Student: A methionine sits amid the glutamates and lysines of a mostly helical site on this target, a B12-binding domain-containing protein from a Chloroflexota bacterium. The binder is a nanobody, numbered sequentially along its chain.

The target sequence is: MATEKVRVLLAKPALDLHSRGILVVAAALRDAGMEVIYLEASPKVGLREIIQAAMQEDVDVIGMSILSGSPEVIVSKLLRIRDEMGLKHVPVIAGGIFPEEEIEALKAMGIAAIFRPGAPTESIVDAVRELAASKQQC

The starting nanobody is: QVQLQESGGGLVQAGGSLRLSCAASGSVENYFYLGWYRQAPGKQREFVAISIGGNSAPAGSVKGRFTISRDNAKNTVYLQMNSLEPEDTAVYYCNVGLDDKKYWGQGTQVTVSA

Structure prediction before any mutation:
Amino acid sequence: MATEKVRVLLAKPALDLHSRGILVVAAALRDAGMEVIYLEASPKVGLREIIQAAMQEDVDVIGMSILSGSPEVIVSKLLRIRDEMGLKHVPVIAGGIFPEEEIEALKAMGIAAIFRPGAPTESIVDAVRELAASKQQC
Amino acid sequence: QVQLQESGGGLVQAGGSLRLSCAASGSVENYFYLGWYRQAPGKQREFVAISIGGNSAPAGSVKGRFTISRDNAKNTVYLQMNSLEPEDTAVYYCNVGLDDKKYWGQGTQVTVSA
Repeated sequence: MATEKVRVLLAKPALDLHSRGILVVAAALRDAGMEVIYLEASPKVGLREIIQAAMQEDVDVIGMSILSGSPEVIVSKLLRIRDEMGLKHVPVIAGGIFPEEEIEALKAMGIAAIFRPGAPTESIVDAVRELAASKQQC
Repeated sequence: QVQLQESGGGLVQAGGSLRLSCAASGSVENYFYLGWYRQAPGKQREFVAISIGGNSAPAGSVKGRFTISRDNAKNTVYLQMNSLEPEDTAVYYCNVGLDDKKYWGQGTQVTVSA
């Protein structure tokens, strides 16, 4: 019997068409033995659809790549939808370009980890593995 | 459309206290987050405090001195500022997130004299 793999959803907001960094992260997570569900950006894939996919795929971690728009609005809305849909136990991490003034605010909202461009993929893999191992069941 | 009106700024001596208010035109229960930022002359705007769902946290630079709160009946967000220091001198802005947009007030000046 195979052991259960860590399952990670990687997604972008609907209007964010940048893909290069998220695909590098997806490859690193797969090389580390994780199962990666990647949602391509599309006008029909909004934040609610991302959470629906996370629920349907029973993921351990949700990763967001935010390269455009307002990170504070995107993250706050995503976290509210996640909580409303009963996935509060599923940590969310975010990568992208964040104004320095917003990083502390984003962490205060409840993002489990934030990664800037150039972050070593090993550090992202380690964070995902650690978060997936956490026991946060109620 | 969200309109935000800050008030409560002014001149205060070091060690003093002020409470900033931010009256909102909509129900504050519907906002995805409520926040305070500040900008001193010649500096970048910086995070001060945020309230989202069951989480409420000040920035590290003001931890223990500033507290964000809300009054849902009055549709008002507050920033209680204690033990004020000259480096707290800045224009303070409230902001909220609703739908896909971030909304800002016009700001209120806080000046802390030595």

How do the two meet?

Tutor: Every structure and outcome here comes from prediction, and none from measurement. The binder's Y33, I50 and I52 gather around that methionine, the target's M109. The binder's Y33 and Y37 hydrogen-bond to target E72. In CDR3, D100 forms a salt bridge with target K77, and K102 pairs with target E72 and E102.

Student: The first step is N55->R. Is this variant worse at binding the target than the starting nanobody?

Tutor: No, it is predicted to be better. In CDR2, N55 has no lasting contact with the target, whereas arginine hydrogen-bonds to the backbone of the target's A108 and M109. Its long side chain probably reaches carbonyl oxygens left exposed at the end of a helix. The mutation joins the parent sequence, meaning the best design so far, on which each new step builds.

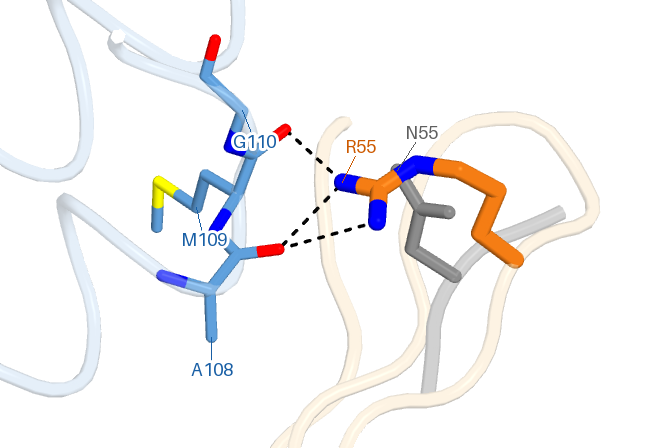
N55->R, with the old side chain in gray, the new one in orange and target residues A108, M109 and G110 in blue. Here and below, any dashes link polar atoms that lie close in one sampled model; the text goes by what most predictions agree on, which may be fewer bonds.

Student: Judge the F32->L variant: does binding to the target drop?

Tutor: No, predicted binding climbs. In CDR1, F32 lies against the target's S76, K77 and R80, and leucine keeps only K77 and R80. The binder also loses a backbone hydrogen bond between its E29 and target R80, and the packing of its A57 against target A108. A smaller, nonaromatic side chain may fit more easily beside those long basic residues, but the contacts do not explain the gain. L32 is carried forward.

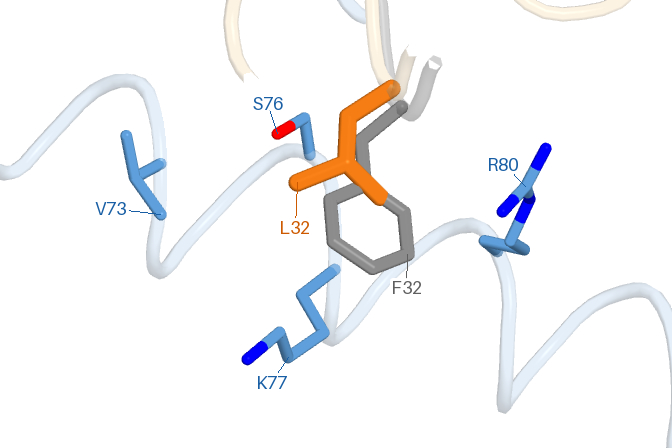
F32->L beside the target's V73, S76, K77 and R80.

Student: Should I expect K102->R to boost binding?

Tutor: No, expect a decline. Like lysine, arginine at this CDR3 position rests against target E72 and forms salt bridges with target E72 and E102, so the contacts show no cause. Perhaps the compact ammonium group suits the space between those carboxylates better than a broad guanidinium. K102 stays.

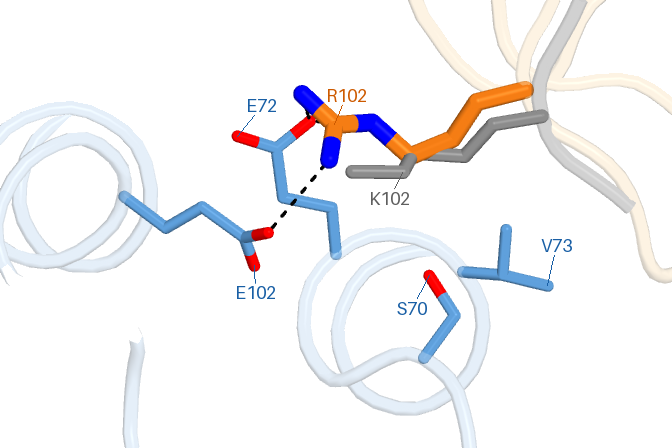
K102->R with target residues S70, E72, V73 and E102.

Student: Is the A57->W variant worse at binding than the parent sequence?

Tutor: Yes, it is predicted to be worse. A57 in CDR2 only grazes target A108, and tryptophan makes fuller contact with it. However, the binder's Y33 and I52 lose target S76, and its I50 loses target M109. The bulky ring seems to gain its own contact by unsettling its neighbours, and alanine is retained.

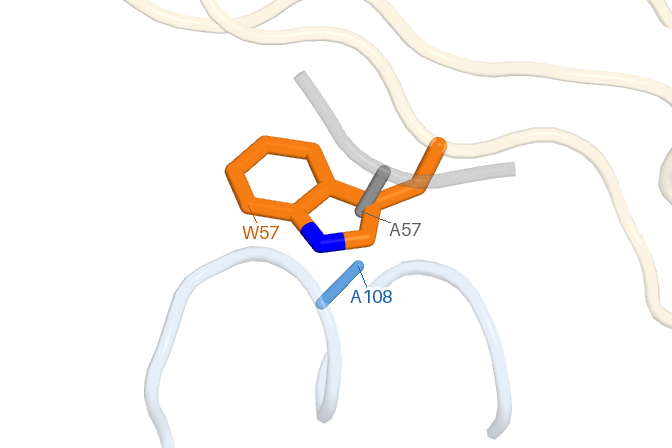
A57->W next to the target's A108.

Student: What about I52->V: does binding drop?

Tutor: No, it holds steady in the prediction. I52 in CDR2 touches the target's S76 and M109. The shorter valine keeps M109 but gives up S76, as does the binder's Y33. This suggests that those S76 contacts matter little on their own. With no gain, the parent sequence is unchanged.

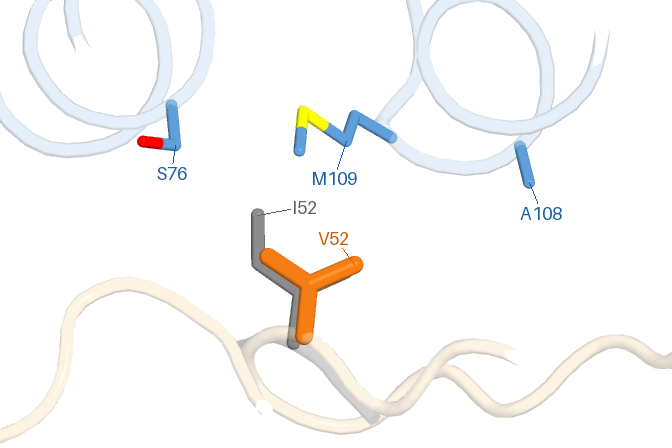
I52->V near target residues S76, A108 and M109.

Student: Should I expect a boost from N30->Q?

Tutor: No, expect no change. N30 in CDR1 just brushes target R80, and glutamine finds no consistent partner. Exchanging one amide for another at the fringe probably leaves little to gain or lose, and N30 remains.

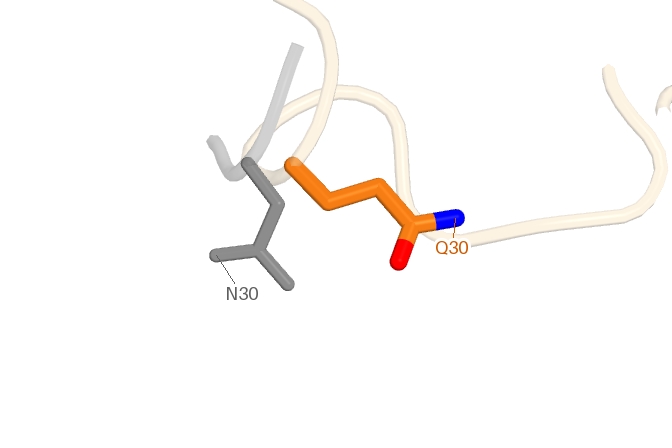
N30->Q, with no target residue near enough to be drawn.

Student: Does I50->R bind the target worse than the parent sequence does?

Tutor: Yes, it is predicted to be far worse. I50 in CDR2 sits against target M109, and with arginine there the nanobody cannot be placed reliably on the target. New contacts are therefore unknown, but a long, charged side chain is plausibly a poor partner for the nonpolar methionine. The mutation is dropped.

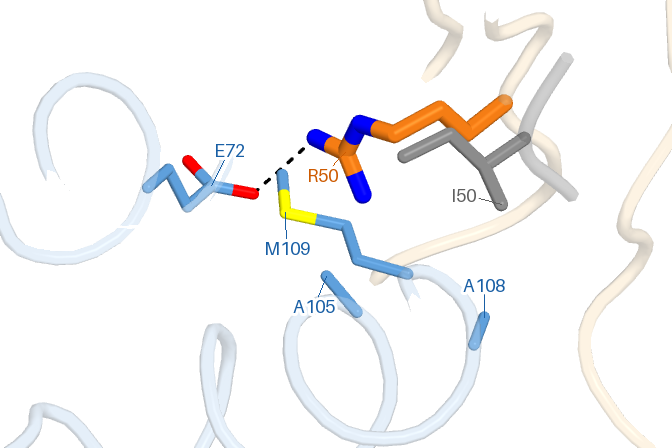
I50->R with the target's E72, A105, A108 and M109.

Student: Judge the opposite charge, I50->E: does binding drop?

Tutor: Yes, predicted binding drops sharply. Again, a design with isoleucine against target M109 gives way to one with no trustworthy binding arrangement. Since both charges fare so badly, the likely problem is the cost of taking any charged group out of water here, along with the loss of hydrophobic packing. I50 stays.

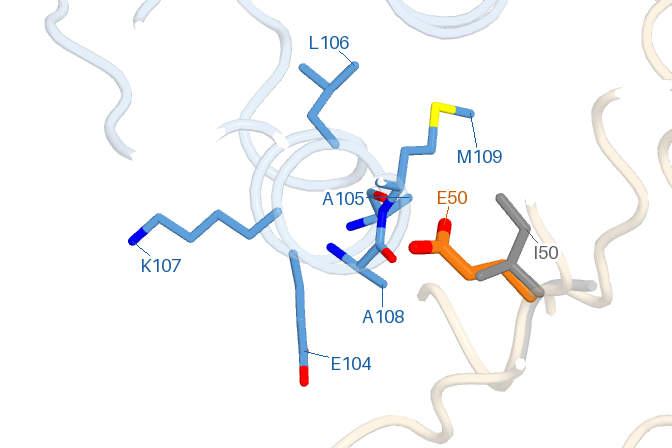
I50->E, laid onto the parent sequence's pose, with target residues E104 through M109.

Student: Should I expect D100->L to strengthen binding?

Tutor: No, a decline is expected. D100 in CDR3 makes a salt bridge with target K77, while leucine merely skims target V73. Such a light hydrophobic touch apparently does not repay the lost charge pair, so the parent sequence keeps aspartate.

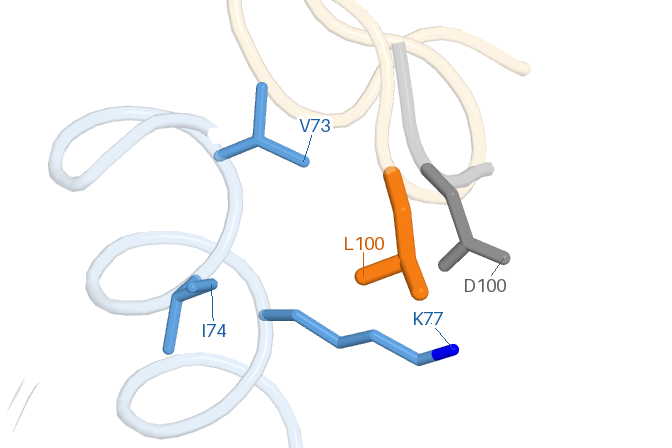
D100->L beside the target's V73, I74 and K77.

Student: Is the K102->H variant a worse binder than the parent sequence?

Tutor: Yes, far worse by prediction. Lysine bridges the target's E72 and E102, whereas the histidine variant has no dependable placement. Histidine is shorter and mostly uncharged at neutral pH, so it probably lacks both the reach and the charge for this acidic pair. It is not kept.

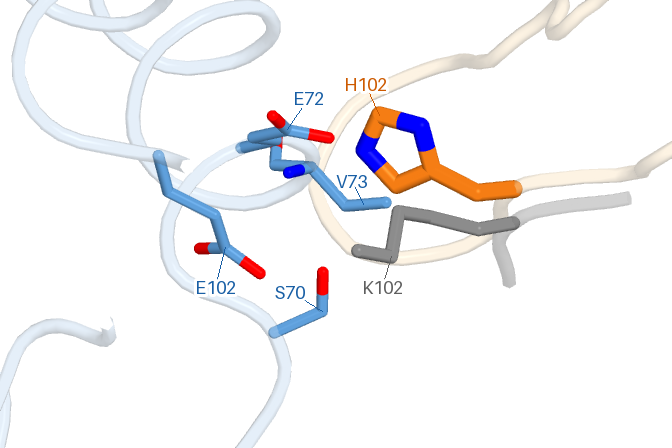
K102->H, overlaid on the parent sequence's pose, near target S70, E72, V73 and E102.

Student: Take I52->T as the next step: does binding fall?

Tutor: No, modelled binding holds steady. Like valine, threonine keeps target M109 and loses S76. Elsewhere, the binder's R55 settles against target M109 and G110, and its A57 against target A108, without a net benefit. Position 52 appears to tolerate a small branched side chain, even a somewhat polar one. The parent sequence stands.

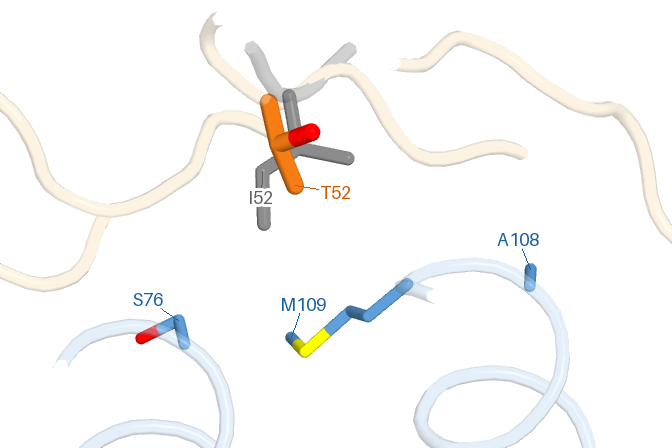
I52->T with the target's S76, A108 and M109.

Student: Is A59->S likely to boost binding?

Tutor: No, expect the same result as with alanine. Either residue at this CDR2 position makes only glancing contact with target E104. The added hydroxyl gains no hydrogen bond to the target, which may be why it makes no difference. A59 remains.

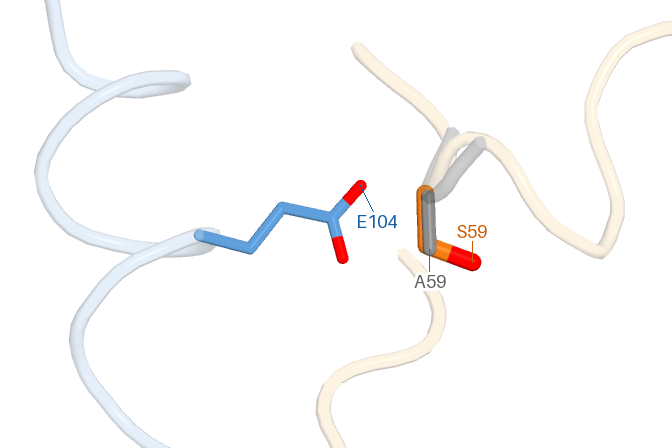
A59->S next to target residue E104.

Student: Is K101->R worse at binding than the parent sequence?

Tutor: No, it is predicted to be equivalent. Both side chains at this CDR3 position hardly reach target V73, and neither forms a salt bridge with the target. The same exchange is costly at the binder's position 102, so how conservative a mutation is seems to depend on how closely the residue is engaged. K101 stays.

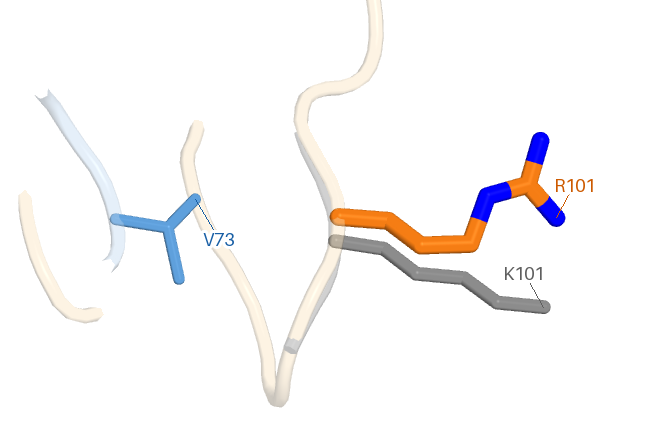
K101->R near the target's V73.

Student: Judge K102->L: does binding to the target drop?

Tutor: Yes, it drops steeply in the prediction, and no convincing complex emerges. Leucine offers hydrocarbon, as the stem of lysine does, but cannot form its salt bridges with target E72 and E102. Taken with arginine and histidine, this suggests that positive charge matters most here and that lysine's shape adds something further. Lysine is retained.

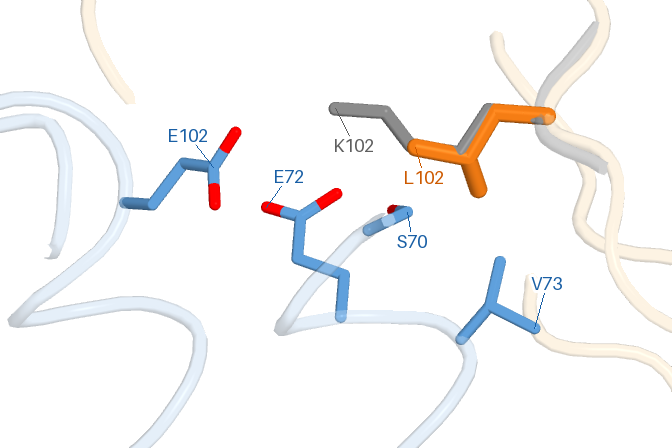
K102->L, laid onto the parent sequence's pose, with target S70, E72, V73 and E102.

Student: Should I expect D99->Q to improve binding?

Tutor: No, expect no change. This CDR3 residue has a backbone hydrogen bond to target K77, and glutamine preserves it, presumably because a main-chain bond depends little on the side chain. The binder's R55 loses its bond to the backbone of target A108 at no evident cost. The mutation is not carried forward.

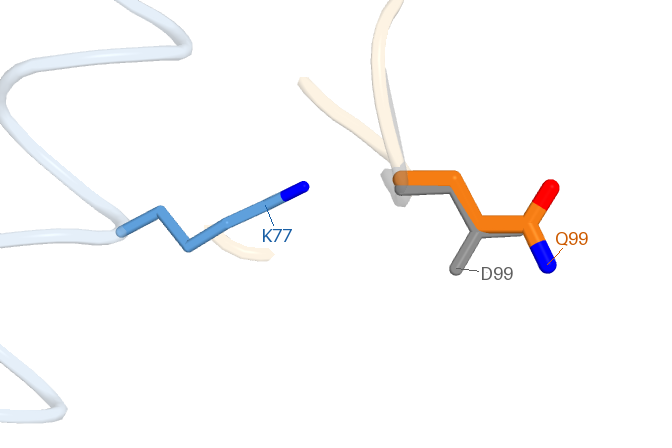
D99->Q beside target residue K77.

Student: Is the I52->F variant worse at binding the target than the parent sequence?

Tutor: No, it is predicted to be better. Phenylalanine keeps isoleucine's contacts with target S76 and M109 and also reaches L79. Covering more of this hydrophobic patch probably accounts for the gain, which comes even though the binder's R55 loses its hydrogen bond to the backbone of target A108. F52 enters the parent sequence.

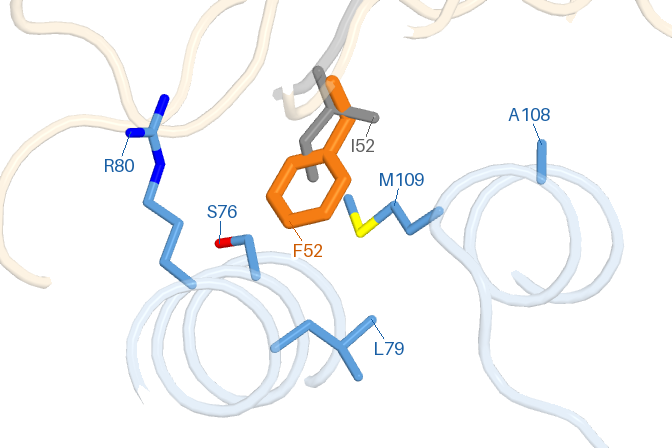
I52->F among the target's S76, L79, R80, A108 and M109.

Student: And with F52->L, does binding drop?

Tutor: Yes, predicted binding drops. Leucine still meets target S76 and M109 but misses L79, and new contacts from the binder's F47 and A57 to target A108 do not compensate. Isoleucine, valine and threonine also miss L79, which supports the idea that the ring's reach is what helps. F52 stays.

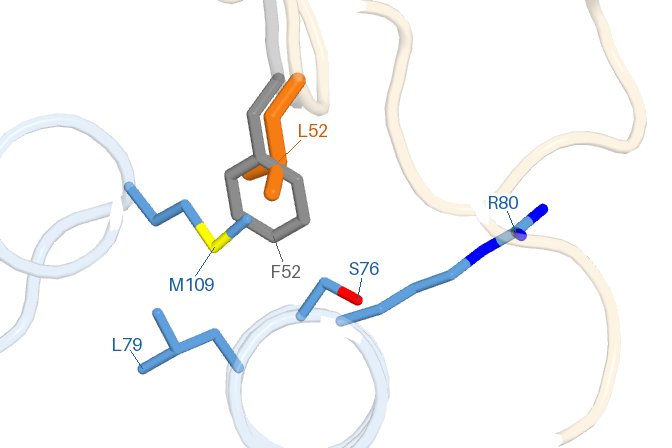
F52->L with target residues S76, L79, R80 and M109.

Student: Which design comes out best overall?

Tutor: The one carrying F32->L + I52->F + N55->R. It is predicted to bind far better than the starting nanobody, with moderate confidence in the modelled interface.

Its sequence is: QVQLQESGGGLVQAGGSLRLSCAASGSVENYLYLGWYRQAPGKQREFVAISFGGRSAPAGSVKGRFTISRDNAKNTVYLQMNSLEPEDTAVYYCNVGLDDKKYWGQGTQVTVSA

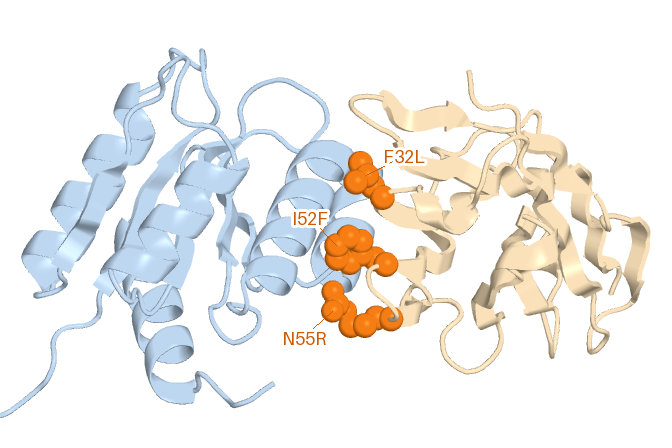
The whole final complex, with the target in pale blue, the binder in pale orange and the side chains that differ from the start as orange spheres.

Student: So what does this target want from a binder?

Tutor: The predictions favor hydrophobic cover for the target's M109, with isoleucine at binder position 50 and, at 52, a phenylalanine that extends to target L79. They also favor matched charges: lysine at 102 for target E72 and E102, and aspartate at 100 for target K77. Leucine is preferred to phenylalanine at 32, against that same K77. Arginine at 55 reaches the backbone of target M109, although it lies near the like charge of target K88.

The binder's Y33 and Y37 hydrogen-bond to target E72, and its F47 rests on target E104 and A105, but no step tests replacements for them. The mutations tried at binder positions 30, 59, 99 and 101 make little predicted difference. What the predictions disfavor most is a charge at 50 or an uncharged residue at 102. They also weigh against arginine at 102, tryptophan at 57 and trading the salt bridge at 100 for a leucine.